# Shaping a minibinder against a bacterial STAS domain

The target is a bacterial protein containing a STAS domain, and the sequence shown may cover just one domain.

Target sequence: MEIKEEPDYKVYYETETATIHFEGTVRLIGANAYVHFTELLDKVLTLESTFPLTADQKPLITVDLKQLNSLNSSGITTLAKFVIKVNQKGNIEMVVQGSKQVSWQKRSLINLKRLMPRLQLEWEE

The site is a mostly helical surface with neighboring loops. The binder is a helical protein of 65 residues.

Starting binder: MRSRFAEFLRLLPVLLEREFRRSGRREEMQEVAVDLIGEFDLTMEETAEAFEEADRIIRRLLRRR

The predicted pose of the binder on its target:
Amino acid sequence: MEIKEEPDYKVYYETETATIHFEGTVRLIGANAYVHFTELLDKVLTLESTFPLTADQKPLITVDLKQLNSLNSSGITTLAKFVIKVNQKGNIEMVVQGSKQVSWQKRSLINLKRLMPRLQLEWEE
Amino acid sequence: MRSRFAEFLRLLPVLLEREFRRSGRREEMQEVAVDLIGEFDLTMEETAEAFEEADRIIRRLLRRR
């Protein structure tokens, strides 16, 4: 389990479910926070052999954004680059979990499906 | 005189056309677009629009192949 904590946000990886959790608000973070996101995301992909398997025997990675209240352009592009990388590997399934209560997520997360059509979006009310 | 988003919208098709001619690959063009979006410090609404516009341009270019 890896934990990154800044004044306004928290990102951590839950190994048993292969879930990357994002929480908080990123308005005050600047470029350094997104370097930490990138490093965490890259490290998680090195652990692919530990990911739970789908019924089709494909590794599954989950990105949990349900508690992420705000994200700026650099943050969403960092996630987008990760999604592109996962799609290029071709063998990994992806679920992104969002909240309908967070206005920016609906449109932005749909854009992630444009990058990886098989990506599954799950919504919390 | 132009806003950052107006400048982004001017550059985006130029850079995507260049990448289309170089590689012709969707993923490469997507990466060019994503990199440019990250450089322009756009609002969340502008960022969503930027992704949508990039997708439209990429689809249009790939139809020309």
């Amino acid at each position: 389990m890896e934990i990154k904590e800044e004044p306004d946000y928290k990102v951590y990886y839950e190994t048993e479910t292969a879930t990357i959790h994002f929480e908080g608000t990123v308005r005050l973070i600047g470029a350094n926070a997104y370097v930490h996101f990138t490093e965490l995301l890259d490290k998680v992909l090195t652990l692919e052999s530990t990911f739970p398997l789908t019924a089709d025997q494909k590794p599954l990675i989950t990105v949990d954004l349900k508690q992420l209240n705000s994200l700026n352009s650099s943050g969403i592009t960092t996630l987008a680059k990760f999604v592109i990388k996962v799609n290029q590997k071709g063998n990994i399934e992806m679920v992104v979990q969002g909240s309908k209560q967070v206005s920016w997520q609906k449109r932005s997360l749909i854009n992630l499906k444009r990058l990886m059509p098989r990506l599954q979006l799950e919504w919390e009310e | 005189m132009r806003s950052r988003f107006a400048e982004f919208l001017r550059l985006l098709p130029v850079l995507l056309e260049r990448e289309f001619r170089r590689s012709g690959r969707r993923e490469e063009m997507q990466e060019v677009a994503v990199d440019l979006i990250g450089e322009f410090d756009l609002t969340m609404e502008e960022t969503a629009e930027a992704f949508e516009e990039a997708d439209r341009i990429i689809r249009r270019l790939l139809r020309r192949r």

At the start, binder helix 2 lies against target Thr77, Ala80, Lys81, Ile84, Gln88 and Leu115, while helix 3 reaches target Trp104, Arg107, Asn111 and Arg114. Every structure here comes from a model, and every binding effect is calculated from it rather than measured. Mutations are always in the binder, and each design is built on and compared with the best design so far.

## Along helix 3

Design 1. What happens with Met44 to Glu, Glu45 to Asp and Asp55 to Phe?

Prediction: This design scores above the start, and its mutations carry forward. Met44 rested on target Asn72 and Trp104; Glu44 keeps Trp104 and hydrogen-bonds to target Ser70 and the Leu71 backbone. Position 45 only grazes target Arg107 either way. Phe55 trades a salt bridge with target Arg114 for packing across Asn111, Arg114 and Leu115. A carboxylate plausibly suits the polar loop, and a ring the leucine and arginine stem, but neither is tested alone.

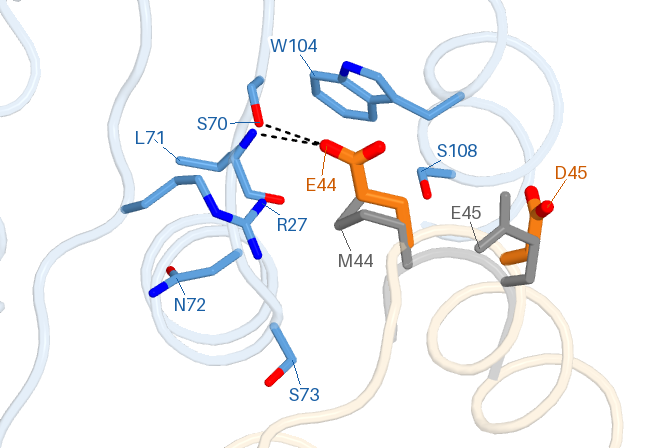
Met44 to Glu and Glu45 to Asp near target Ser70, Leu71 and Trp104, with old side chains gray, new ones orange and target residues blue. These views use one predicted model apiece and draw its polar contacts as dashes; the discussion ignores those that don't recur across predictions.

Design 2. How do Asp41 to Ser and Glu52 to Lys fare?

Prediction: Predicted affinity is far lower. Position 41 stays at the fringe of target Ser73. Lys52 loses the salt bridge to target Arg107 and places positive charge near two arginines, a likely cost even though binder Asp45 now pairs with Arg107.

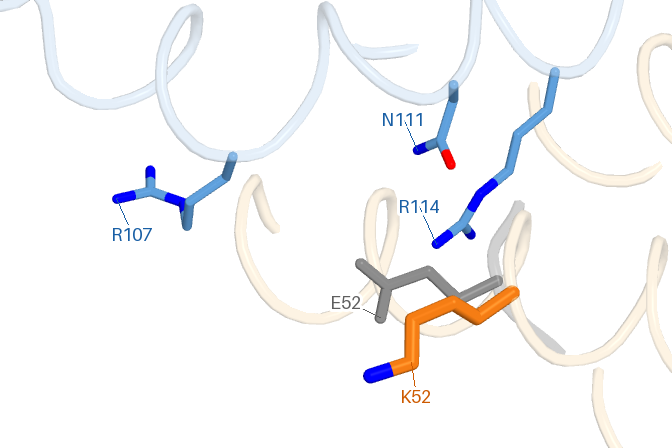
Glu52 to Lys beside target Arg107, Asn111 and Arg114.

Design 3. What about Thr47 to Ile with Phe55 to Tyr?

Prediction: The pair underperforms in silico. Ile47 touches target Ser73 and Ile76, as threonine did. Tyr55 keeps target Arg114 but leaves Asn111 and Leu115, perhaps because its hydroxyl fits poorly there.

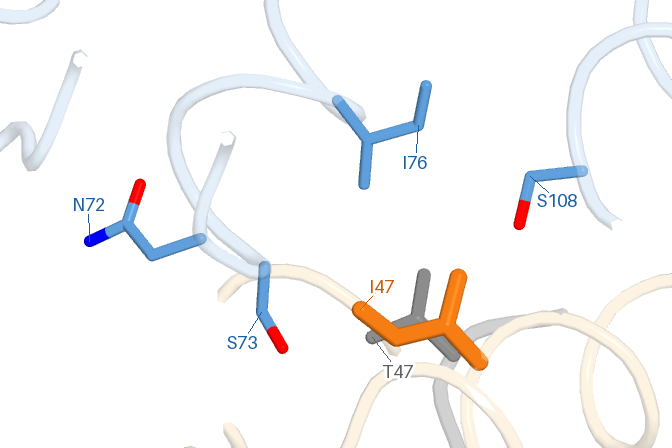
Thr47 to Ile beside target Ser73 and Ile76.

## Helix 2 and its neighbors

Design 4. What follows from Glu27 to Leu and Glu31 to Gln?

Prediction: The calculation favors this design, which becomes the best so far, and both mutations are kept. Leu27 packs against target Gln88, which Glu27 hardly reached. Gln31 stays on target Ile84 but gives up the hydrogen bond Glu31 made to Gln88. Uncharged side chains may be easier to bury at this partly nonpolar edge.

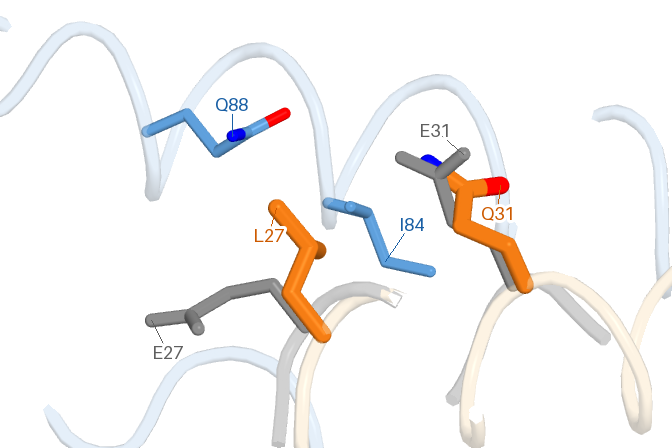
Glu27 to Leu and Glu31 to Gln near target Ile84 and Gln88.

Design 5. Where do Gln30 to Leu and Phe55 to Trp lead?

Prediction: The design scores far below the best so far. Position 30 meets target Leu115 with either side chain. Trp55 retains only target Arg114, so lost packing on Asn111 and Leu115 may contribute.

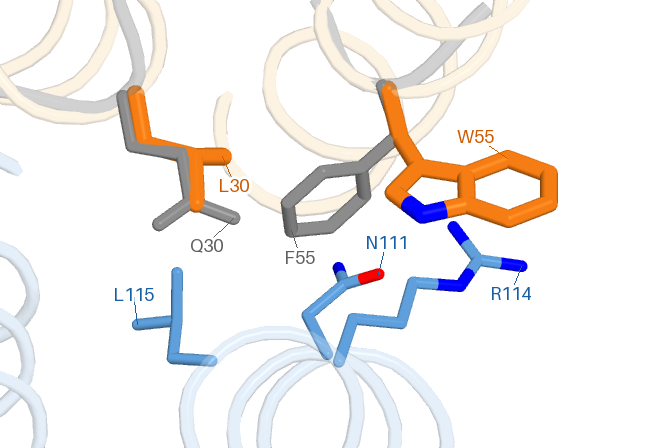
Gln30 to Leu and Phe55 to Trp near target Asn111, Arg114 and Leu115.

Design 6. What if Leu27, Gly38 and Leu42 all become Asn?

Prediction: The calculation strongly disfavors this, and the model cannot place the binder reliably. Previously, Leu27 met target Gln88, and the backbones of Gly38 and Leu42 hydrogen-bonded to target Ser74 and Ser73. A side chain at 38 could crowd that close approach, though the cause remains uncertain.

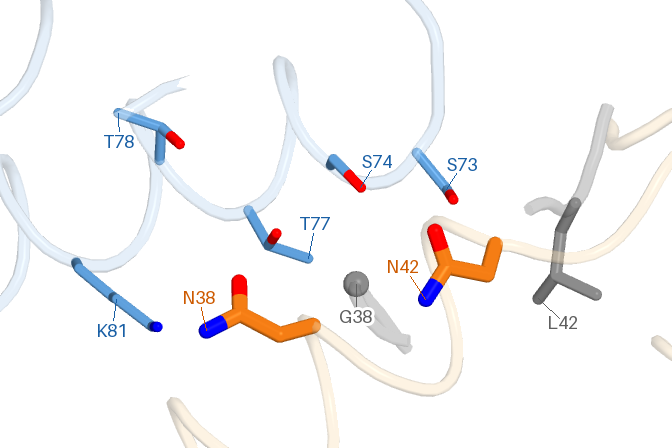
Gly38 to Asn and Leu42 to Asn, laid onto the earlier design's pose near target Ser73, Ser74 and Thr77.

## Helix 3 and the outer surface

Design 7. How do Leu42 to Tyr, Ala48 to Ser and Phe55 to Asn compare?

Prediction: They underperform by a wide margin in silico. Ser48 keeps alanine's contacts and adds a hydrogen bond to target Ser108. However, Tyr42 loses the backbone bond to target Ser73, and the small, polar Asn55 touches only target Arg114. These losses may outweigh the gain.

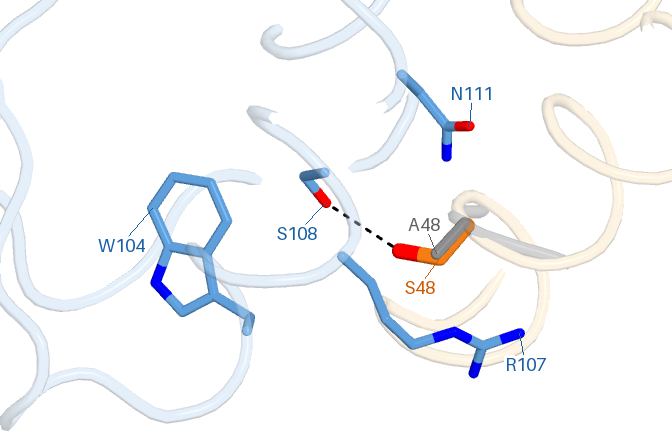
Ala48 to Ser among target Arg107, Ser108 and Asn111.

Design 8. What comes of Pro13 to Gly and Val32 to Ala?

Prediction: The design scores about level with the best so far, which stays in place. Neither position has lasting contact with the target. Binder Leu42 loses its backbone bond to target Ser73 without evident cost.

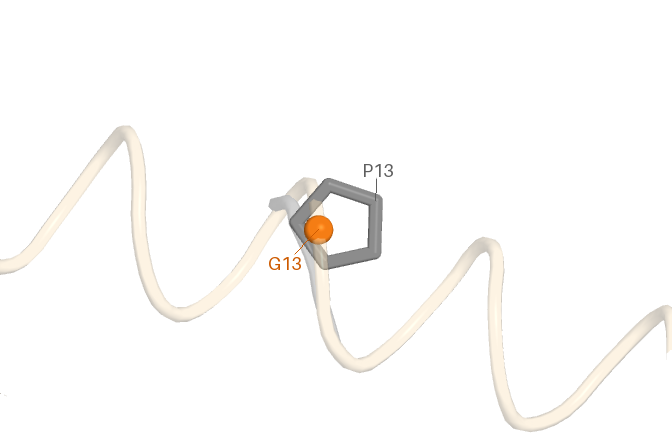
Pro13 to Gly, with no target residue close enough to draw.

Design 9. What is the effect of Thr47 to Asn, Ala48 to Gln and Glu49 to Asp?

Prediction: Predicted affinity is lower. Asn47 hydrogen-bonds to target Ser73 but leaves Ile76, and Gln48 bonds to target Asn111 in place of alanine's backbone bond. The shorter Asp49 loses the salt bridge to target Arg107, which binder Asp45 picks up. Binder helix 2 also loses packing on target Thr77 and Gln88, suggesting a shifted fit.

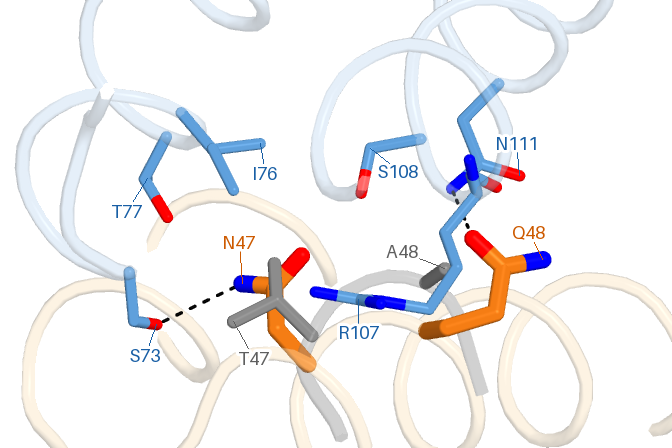
Thr47 to Asn and Ala48 to Gln near target Ser73, Ile76, Arg107 and Asn111.

Design 10. What do Asp45 to Ala, Ala48 to Ile and Phe51 to Met do?

Prediction: This set scores far below the best so far. Ala45 loses a marginal contact with target Arg107, and Ile48 loses the backbone bond to target Asn111. Phe51 covered target Ile76, Thr77, Ala80 and Asn111, whereas Met51 meets Asn111 and Leu115, probably leaving a nonpolar patch poorly filled.

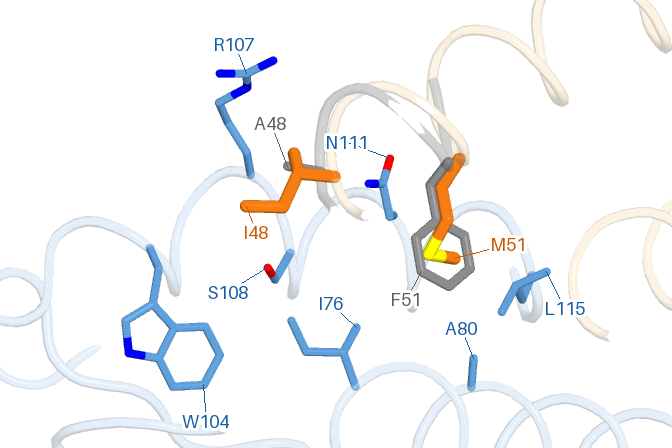
Ala48 to Ile and Phe51 to Met near target Ile76, Ala80, Arg107 and Asn111.

Design 11. And Ala48 to Gly with Phe55 to Met?

Prediction: The calculation heavily disfavors the pair. Gly48 keeps the backbone bond to target Asn111 but no longer packs against Arg107, and glycine tends to destabilize helices. Met55 holds target Arg114 and Leu115 but misses Asn111. Both appear to thin the packing.

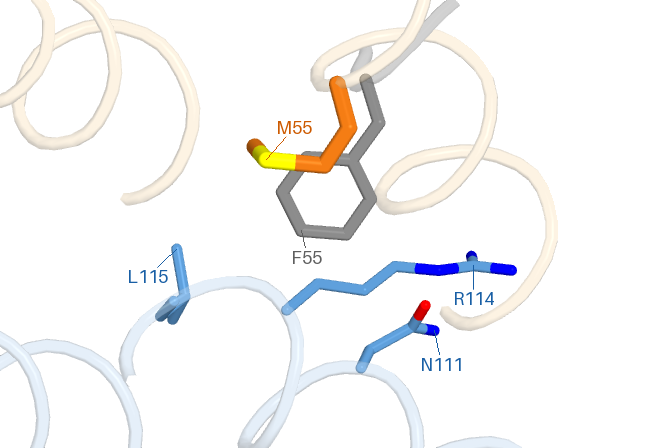
Phe55 to Met beside target Asn111, Arg114 and Leu115.

Design 12. How does Pro13 to Gly fare alongside Arg63 to Ala?

Prediction: Predicted affinity is essentially unchanged, and neither mutation is kept. Both positions lie outside the interface, which likely explains it.

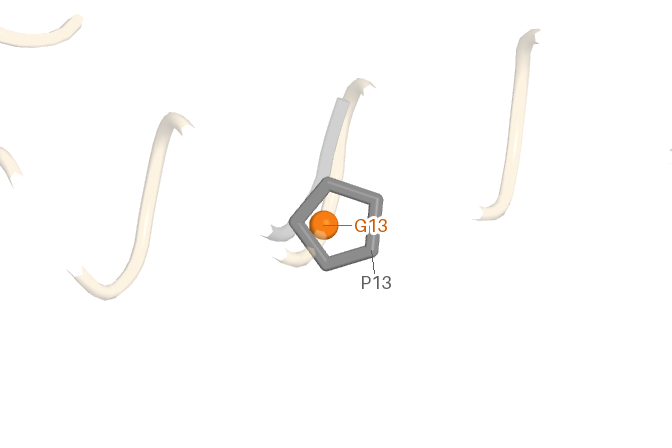
Pro13 to Gly, shown without target residues because none is near.

## The binder loop and flanking helices

Design 13. What results from Leu42 to Phe, Glu44 to Ile and Phe51 to Gly?

Prediction: The design underperforms in silico. Phe42 preserves the backbone bond to target Ser73. In the best design so far, Glu44 forms a salt bridge with target Arg27 and a hydrogen bond with Ser70; Ile44 can make neither, and packs on target Ile76 and Trp104. Gly51 removes the ring covering target Ile76, Thr77 and Ala80. Either loss could matter.

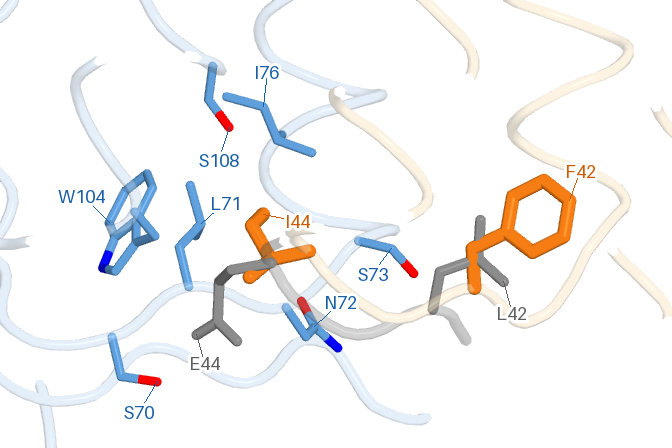
Leu42 to Phe and Glu44 to Ile near target Ser70, Ser73, Ile76 and Trp104.

Design 14. What about Asp41 to Asn and Leu42 to Val?

Prediction: This pair scores below the best so far. Asn41 gains a backbone hydrogen bond to target Ser73, and Val42 keeps the one leucine made. The contacts do not explain the decline.

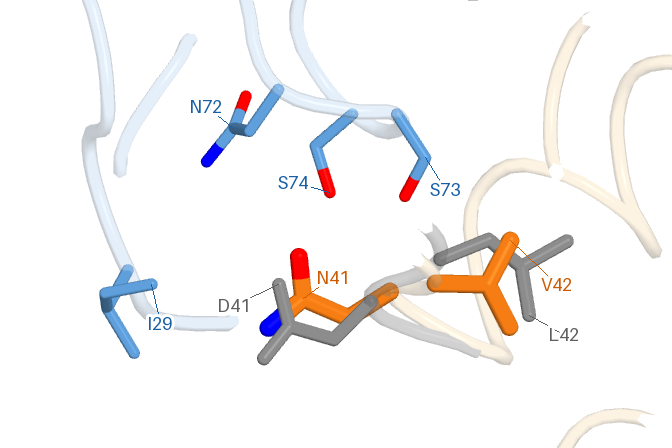
Asp41 to Asn and Leu42 to Val near target Ile29 and Ser73.

Design 15. What happens with Leu27 to Phe, Leu42 to Lys and Glu44 to Leu?

Prediction: Predicted affinity is much lower, and no dependable binding arrangement emerges. The replaced residues met target Gln88, Ser73 and the region around Arg27, respectively. Leucine cannot supply Glu44's polar bonds, but the responsible mutation is unknown.

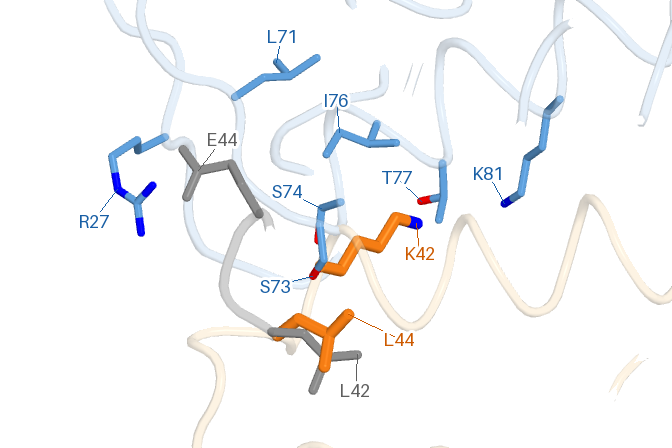
Leu42 to Lys and Glu44 to Leu, overlaid on the earlier design's pose near target Arg27, Leu71 and Ser73.

Design 16. How do Leu42 to Tyr, Glu52 to Tyr and Phe55 to Trp perform?

Prediction: They score far below the best so far. Tyr42 adds packing on target Ser73. Trp55 this time keeps phenylalanine's partners and hydrogen-bonds to the target Asn111 backbone. Tyr52, though, loses the salt bridge to target Arg107, echoing design 2 and suggesting that the acid matters.

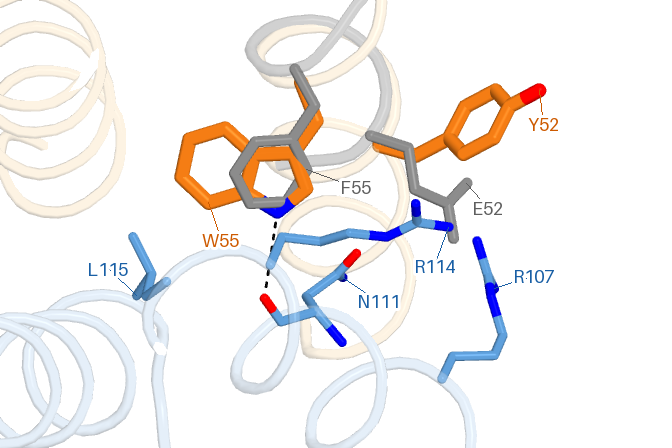
Glu52 to Tyr and Phe55 to Trp near target Arg107, Asn111, Arg114 and Leu115.

Design 17. What follows from Leu27 to Met, Asp45 to Thr and Phe51 to Glu?

Prediction: The calculation strongly disfavors them, leaving the binder's position uncertain. Leu27 had packed against target Gln88, and Asp45 had only brushed target Arg107. Glu51 would put a charge against target Ile76 and Ala80, a plausible but unproven cause.

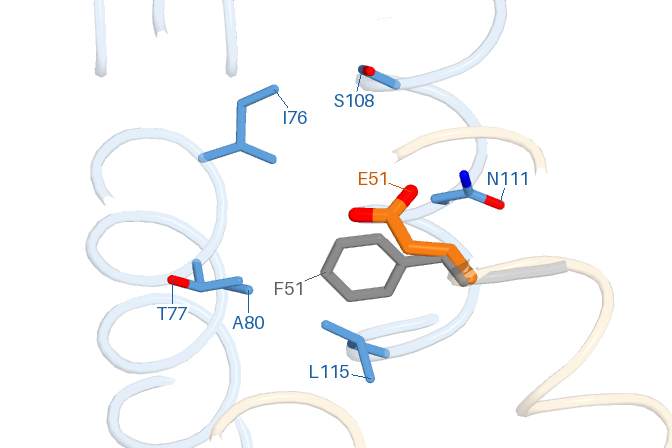
Phe51 to Glu, superimposed on the earlier design's pose near target Ile76, Thr77 and Ala80.

## The whole interface

Design 4 is the best overall, scoring above the start with a confidently modelled interface. It carries Glu27 to Leu, Glu31 to Gln, Met44 to Glu, Glu45 to Asp and Asp55 to Phe.

Final binder: MRSRFAEFLRLLPVLLEREFRRSGRRLEMQQVAVDLIGEFDLTEDETAEAFEEAFRIIRRLLRRR

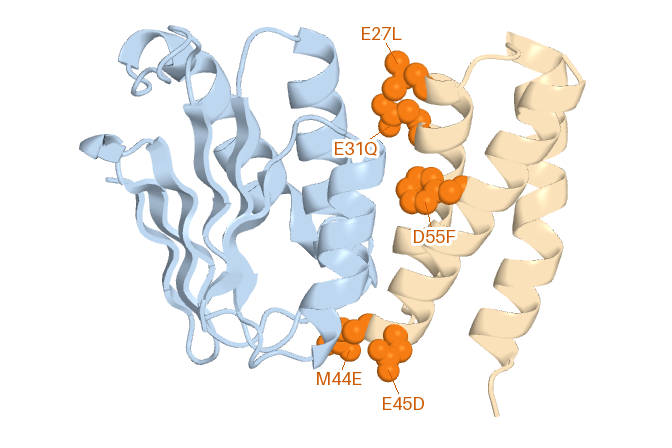
The final complex, with the target pale blue, the binder pale orange and side chains that differ from the start as orange spheres.

Because mutations came in groups, preferences at single positions are inferences. The predictions favor a nonpolar center, with binder Val34, Ile37 and Phe51 around target Thr77 and Ala80, and Phe55 across target Asn111, Arg114 and Leu115. Around it they favor acids facing target bases: Glu44 at Arg27, Glu49 and Glu52 at Arg107, and Asp35 at Lys81. Binder Leu27 and Gln31 suit the edge at target Gln88 and Ile84, while small Gly38 and Ala48 allow close backbone approaches.

The predictions disfavor designs that replace either interface phenylalanine, remove the acid at binder 44 or 52, or alter Leu42, Thr47 or Ala48. Extra hydrogen bonds do not rescue designs that give up packing or charge pairing, and the mutations tried away from the interface bring no predicted gain.